Recognition of a DinB-like domain-containing protein by a nanobody

The surface that this nanobody covers on its target, a bacterial DinB-like domain-containing protein, is built mostly from helices, with contributions from several loops. It presents a mixture of aromatic, aliphatic, polar and charged side chains.

Target sequence: MDLKSWNNDLKNLRQIILKEDKLEESKKLFFCLHARVHSSNISEINEKTFEDELWENLDEDKFRTATNEKGRTIAYGMWHCTRIEDITMNILVAKGEQVLHRGNWKEKINSGIIDTGNSLTPEQILEFSKTINMKELKNYRAEVGRMTRNIVKSLTFEDMKKTFQKHQLQRIIDEGAVLDVEASNWLIDFWGKKNVSGILLMPGTRHHVVHLNESFRAKKKS

Starting nanobody sequence: EVQLVESGGGLVQPGGSLTLSCAASGFTVSKSYVAWYRQAPGKKRELVAYISPGGRTSYMDSVKGRFTISRDNAKNSVYLQMNSLRAEDTAVYYCAKIDYDPEHHSPDPKKYWGQGTLVTVSS

This is the structural model for those sequences.
């Protein structure tokens, strides 16, 4: 996994994403970055992605029980970063319905929660992970990734600069996507200070790398 | 170095009022999440109220409408106005700075604590 090249591309995207004459270049960079943090099945990429490498030789027991140094499982990490992409891209950017609900993914994944999981203790993370359907979590990630790519295709430069209204942020809490507790609701303030470009730079891309790295560390611990 | 110094605790009768102060140094309160926690004897420390960098406030259910968190940016201080005090509000109150980790969007922030100030509500 070549994080040097990925990180350099993200730095370049950050420099150009709010330049009007660079809109199509920005989208191309985003699609390259985004493809690498998702399954190769959602894009035309001809090589293994970071996600493909995570799943390779990963059995369901290890997926649910192996933890990183902070007590996070692979099941949790992939749920968490996928939920955040779904929430931010669909509620905030697209002003539409979450993929989780449109496709009945809570039931398919057999998740005990619908929120980001920020309030879960290490013990609760292990409990959460016991029931997760690995195949369906992969399918949910793919659907979220496809929806994000469709949303980004239609963005204008004006859209990149748009900020989020109070009622959009409140909708995240009202739908139970972020719990209204201290451990979770600071996310609302964090996203509320972003524009659309900020969502693409972090929840849409970099946040996945953070949790993929944690998951690789968990996978390497036997 | 991050420091928080609480003051204003004391003995008060039920129905009374008290204002707690938290003087902060080593960071800017207006750019941080700052919170009040309390710990009653034999109980776990619990969040009472917090204020975000943007000024958004939140309260535990049992204190809503009775307690108000506020800040004074010029004095780099955070306050807890406690009204209509009840016996169950008796606790050591702690001021805390909360550093969330936006890179992880996770529930595991680093917290910096003051020494605490005792509030006793007794008839």
């Amino acid at each position: 996994m070549d994080l040097k090249s990925w990180n350099n591309d993200l730095k370049n995207l950050r420099q150009i994403i709010l330049k009007e004459d660079k809109l199509e270049e920005s989208k191309k960079l985003f699609f390259c970055l985004h493809a690498r943090v998702h399954s190769s099945n959602i894009s035309e990429i001809n090589e293994k992605t970071f996600e493909d490498e995570l799943w390779e030789n990963l059995d369901e027991d290890k997926f649910r029980t192996a933890t990183n140094e902070k007590g996070r499982t692979i099941a949790y990490g992939m749920w968490h970063c996928t939920r955040i992409e779904d929430i931010t891209m669909n509620i905030l950017v697209a002003k539409g319905e979450q993929v989780l609900h449109r496709g009945n993914w809570k039931e398919k994944i057999n998740s005990g929660i619908i929120d980001t999981g920020n309030s879960l203790t290490p013990e609760q993370i292990l409990e959460f992970s016991k029931t997760i359907n690995m195949k369906e979590l992969k399918n949910y990630r793919a659907e979220v990734g496809r929806m994000t790519r469709n949303i980004v295709k239609s963005l204008t430069f004006e859209d990149m600069k748009k900020t989020f209204q109070k009622h959009q942020l409140q909708r995240i809490i009202d739908e139970g996507a972020v719990l209204d507790v201290e451990a979770s609701n600071w996310l609302i303030d964090f996203w509320g200070k972003k524009n659309v470009s900020g969502i693409l730079l972090m929840p849409g891309t970099r946040h996945h790398v953070v949790h993929l790295n944690e998951s690789f560390r968990a996978k390497k611990k036997s | 170095e991050v420091q928080l110094v609480e003051s204003g605790g004391g003995l008060v009768q039920p129905g009374g009022s008290l204002t707690l102060s938290c003087a902060a140094s080593g960071f800017t309160v207006s750019k941080s999440y700052v919170a009040w926690y309390r710990q009653a004897p034999g109980k776990k420390r619990e969040l009472v109220a917090y204020i975000s960098p943007g000024g958004r406030t939140s309260y535990m259910d049992s204190v809503k409408g009775r307690f108000t968190i506020s800040r004074d940016n010029a004095k780099n201080s955070v306050y807890l106005q406690m009204n209509s005090l009840r016996a169950e509000d008796t606790a050591v109150y702690y001021c805390a700075k909360i550093d969330y980790d936006p890179e992880h969007h996770s529930p595991d922030p680093k917290k910096y604590w003051g020494q605490g100030t005792l509030v006793t509500v007794s008839s």

Residues are numbered sequentially along each chain, without an antibody numbering scheme. All structures and binding effects are computed rather than measured, and may be mistaken. Each trial mutates the working design, the best variant so far. At first this is the starting nanobody, which has no reliably modelled position on the target.

1. G54→Q, in CDR2, leaves predicted binding about the same. The nanobody's placement is as uncertain with glutamine as with glycine, so there are no contacts to interpret. The mutation is not kept.

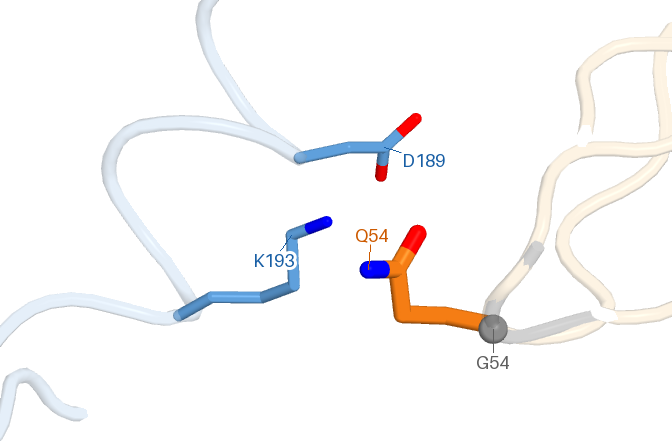
G54→Q is shown with the old side chain in gray, the new one in orange, and target residues D189 and K193 in blue. The close-ups each come from a single predicted structure, whose polar contacts are dashed; a bond that most other predictions lack is treated as absent in the text.

2. With Y100→F, in CDR3, predicted affinity holds level. The phenylalanine lies against target W186, but the working design offers no dependable contacts for comparison. Removing the hydroxyl brings no evident benefit, and tyrosine stays.

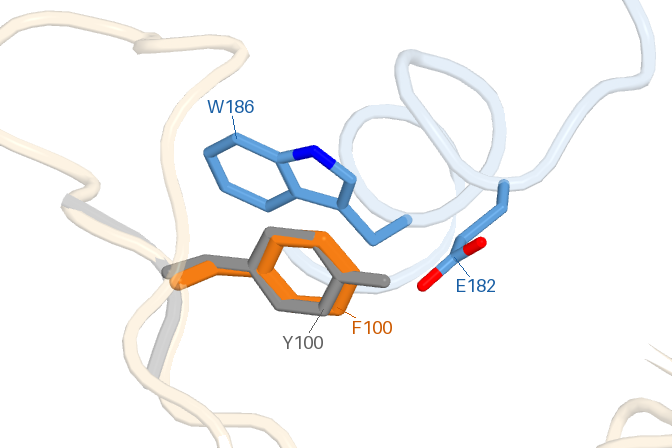
Y100→F is shown with target E182 and W186.

3. H105→M, also in CDR3, makes predicted binding stronger. The previously unsettled nanobody now has a defined position, with the methionine among target I84, L187, F190, W191, M202, P203 and H207. This pocket is largely hydrophobic, and a flexible, nonpolar side chain probably suits it better than a polar imidazole, which is costly to remove from water. The variant becomes the working design.

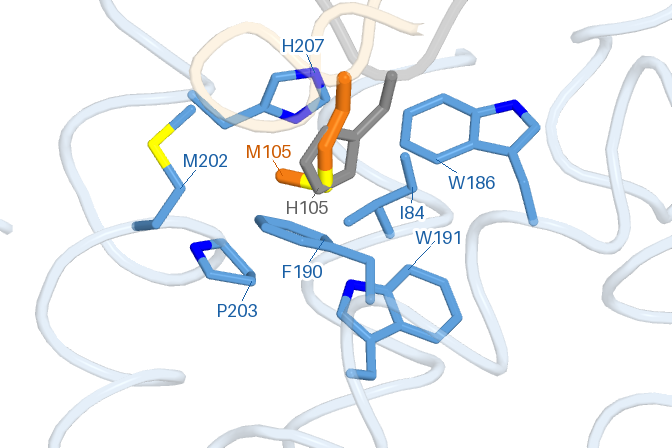
H105→M is shown with target I84, W186, F190, W191, M202, P203 and H207.

4. P53→S, in CDR2, is predicted to bind about as well as the working design. Proline has no consistent partner on the target, whereas serine hydrogen-bonds to target K193. A bond to a mobile lysine may do little more than replace bonds to water. Proline is retained.

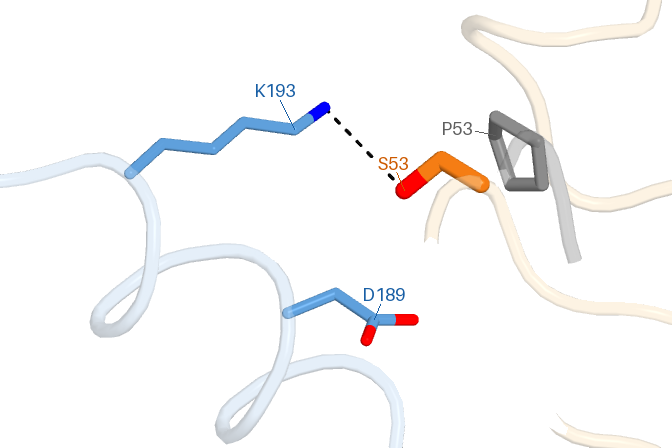
P53→S appears beside target D189 and K193.

5. After P107→R, in CDR3, predicted affinity is essentially unchanged. Proline rests against target R72 and N118; arginine keeps the N118 contact and hydrogen-bonds to the backbone of target S119. Elsewhere, binder Y33 gains a bond to the backbone of target W186, while binder R56 loses its salt bridge to target D189. Gains and losses may cancel, and the mutation is set aside.

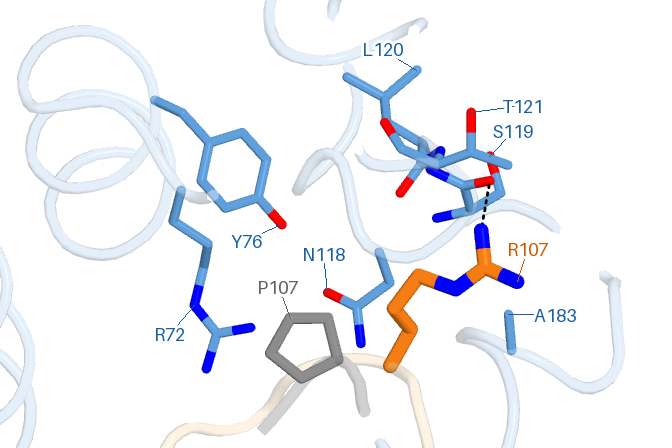
P107→R is drawn with target residues including R72, N118 and S119.

6. Y100→F, now in the presence of binder M105, has little effect on predicted binding. Tyrosine hydrogen-bonds to both the side chain and backbone of target E182, and its ring meets target W186. Phenylalanine preserves only the ring contact, but new bonds form from binder Y33 to the W186 backbone and from binder Y37 to E182. Either these compensate or the ring supplies most of what this position contributes. The working design keeps tyrosine.

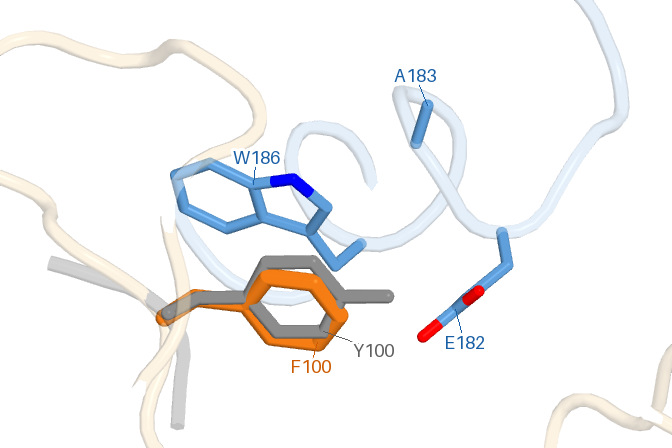
Y100→F is shown with target E182, A183 and W186.

7. E103→Y, in CDR3, leaves predicted affinity about where it was. The glutamate's salt bridge to target R206 gives way to packing against target M202, R206 and V210, and binder D108 gains a salt bridge to target K70. The new contacts appear to be worth roughly as much as the old charge pair. The mutation is not carried forward.

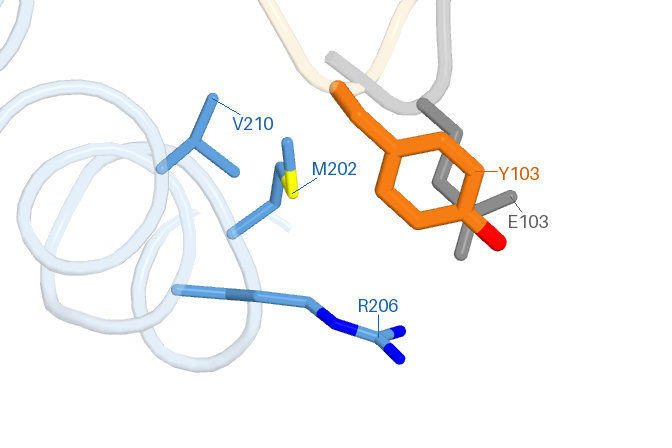
E103→Y appears with target M202, R206 and V210.

8. P102→W, in CDR3, is predicted to bind neither better nor worse. Proline already touches target F190, and tryptophan reaches target M202 as well. The added nonpolar contact may be offset by losing proline's restraint on the loop, though the contacts alone do not settle this. Proline remains.

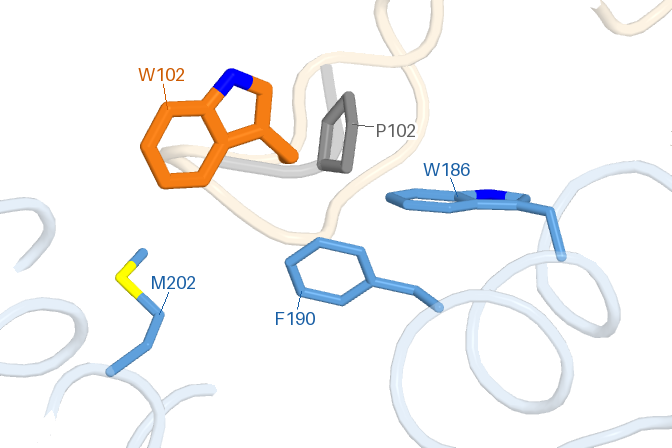
P102→W is drawn with target W186, F190 and M202.

9. With Y50→N, in CDR2, predicted affinity falls. Tyrosine lies against target E182 and N185 and hydrogen-bonds to the latter; with asparagine, the nanobody can no longer be placed with confidence. The short amide can form hydrogen bonds, but probably lacks the reach and packing surface of the ring. The mutation is dropped.

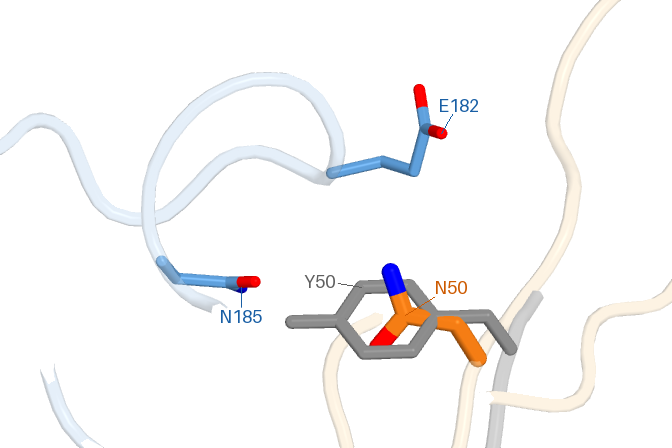
Y50→N is shown beside target E182 and N185.

10. E103→Q makes no appreciable difference to predicted binding. The neutral amide gives up the salt bridge to target R206 and only grazes target M202, H207 and V210, while binder Y33 gains a bond to the backbone of target W186. Together with trial 7, this suggests that a negative charge is dispensable here. Glutamate stays in the working design.

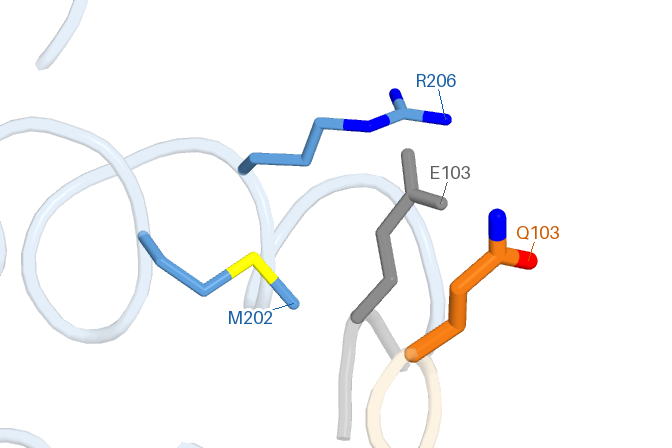
E103→Q appears with target M202 and R206.

11. Y50→F keeps predicted affinity roughly steady. Phenylalanine still rests on target E182 but loses contact with target N185, and binder Y33 and R56 lose their packing and salt bridge, respectively, with target D189. Since these losses are tolerated and asparagine is not, the ring seems to matter more than the hydroxyl. Tyrosine is retained.

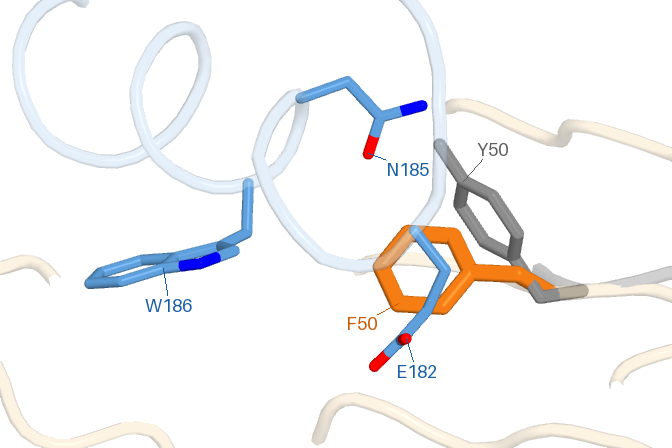
Y50→F is drawn with target E182, N185 and W186.

12. For Y50→N + D108→S, spanning CDR2 and CDR3, predicted binding is weaker. In the working design, binder Y50 engages target E182 and N185, and binder D108 forms a salt bridge with target R72; the double mutant has no well-defined placement. Y50→N alone has this effect in trial 9, so the contribution of D108→S is unknown. Neither mutation is kept.

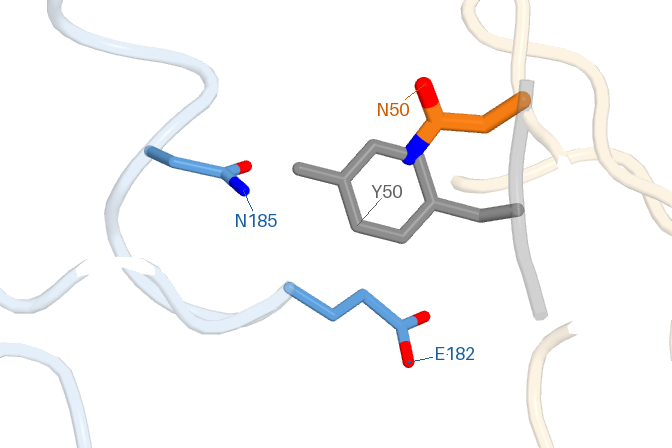
Y50→N is shown with target E182 and N185.

13. With S106→Q, in CDR3, predicted affinity rises sharply. Serine only brushes target N118 and W186. Glutamine lies against target R72 and Y76 and hydrogen-bonds to target Y76 and H80. Its greater length probably brings an amide, able both to donate and to accept hydrogen bonds, to partners that serine cannot reach. Q106 joins M105 in the working design.

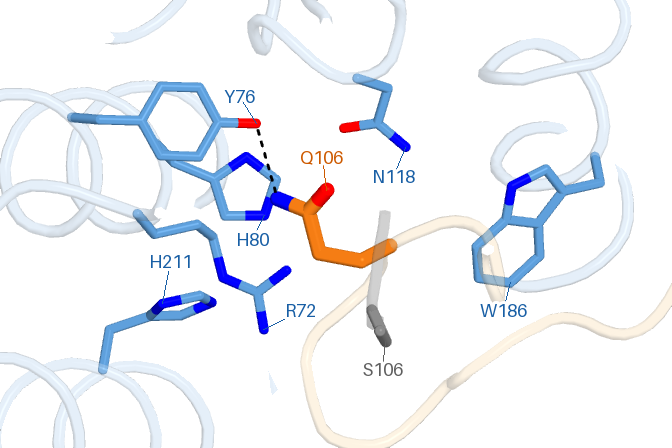
S106→Q appears with target R72, Y76, H80, N118, W186 and H211.

14. D99→S + M105→Y, both in CDR3, give a variant that is predicted to bind better. Neither aspartate nor serine at binder position 99 makes a persistent target contact. Tyrosine occupies the same pocket as methionine, preserves the bonds from its backbone to target H80 and N118, and adds a hydrogen bond to target W191. Elsewhere, binder R56 gains a bond to target N185 and binder Y100 gains packing with target E182, while binder Q106 loses its packing against target Y76. A ring that fills the pocket and satisfies its hydroxyl is a plausible explanation, but D99→S could act through loop shape or charge, so neither mutation can be credited alone. Both are kept.

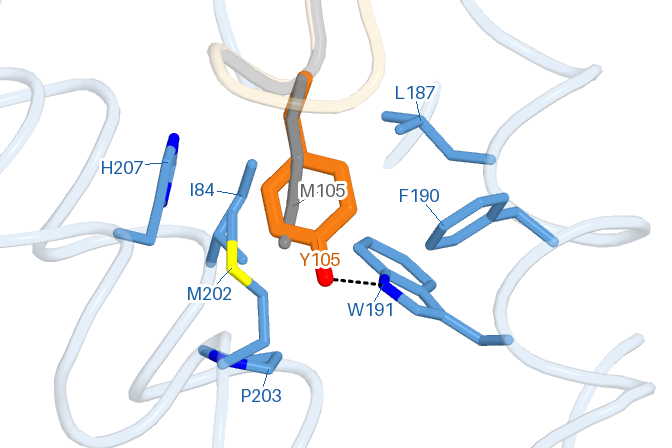
M105→Y is shown with target I84, L187, F190, W191, M202, P203 and H207.

The best design of the series comes from trial 14. It differs from the starting nanobody by D99→S + H105→Y + S106→Q, is predicted to bind far better, and has a confidently modelled interface.

Final nanobody sequence: EVQLVESGGGLVQPGGSLTLSCAASGFTVSKSYVAWYRQAPGKKRELVAYISPGGRTSYMDSVKGRFTISRDNAKNSVYLQMNSLRAEDTAVYYCAKISYDPEHYQPDPKKYWGQGTLVTVSS

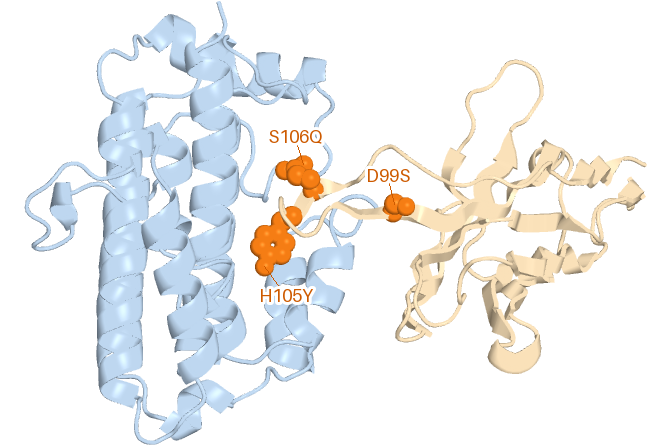
The whole final complex is shown with the target in pale blue, the binder in pale orange, and side chains that differ from the start as orange spheres.

On this target, the predictions favor an interface centered on CDR3. Binder position 105 calls for a sizeable, mostly nonpolar side chain in the pocket around target F190, W191 and M202: methionine serves, as does tyrosine in company with S99. Position 106 favors the long, neutral, polar side chain of glutamine, which reaches target Y76 and H80. Beside them, binder H104, never varied, hydrogen-bonds through its backbone to target H80, H207 and H211 and through its side chain to target E214.

Binder Y33, Y50, R56 and Y100 cover the target stretch from E182 to D189, and either tyrosine or phenylalanine is tolerated at 50 or 100. The polar contacts or extra bulk tried at binder positions 53, 102, 103 and 107 bring no predicted gain. The choices to avoid, as modelled, are histidine at 105, a side chain as short as serine at 106, and a small amide in place of the aromatic ring at 50.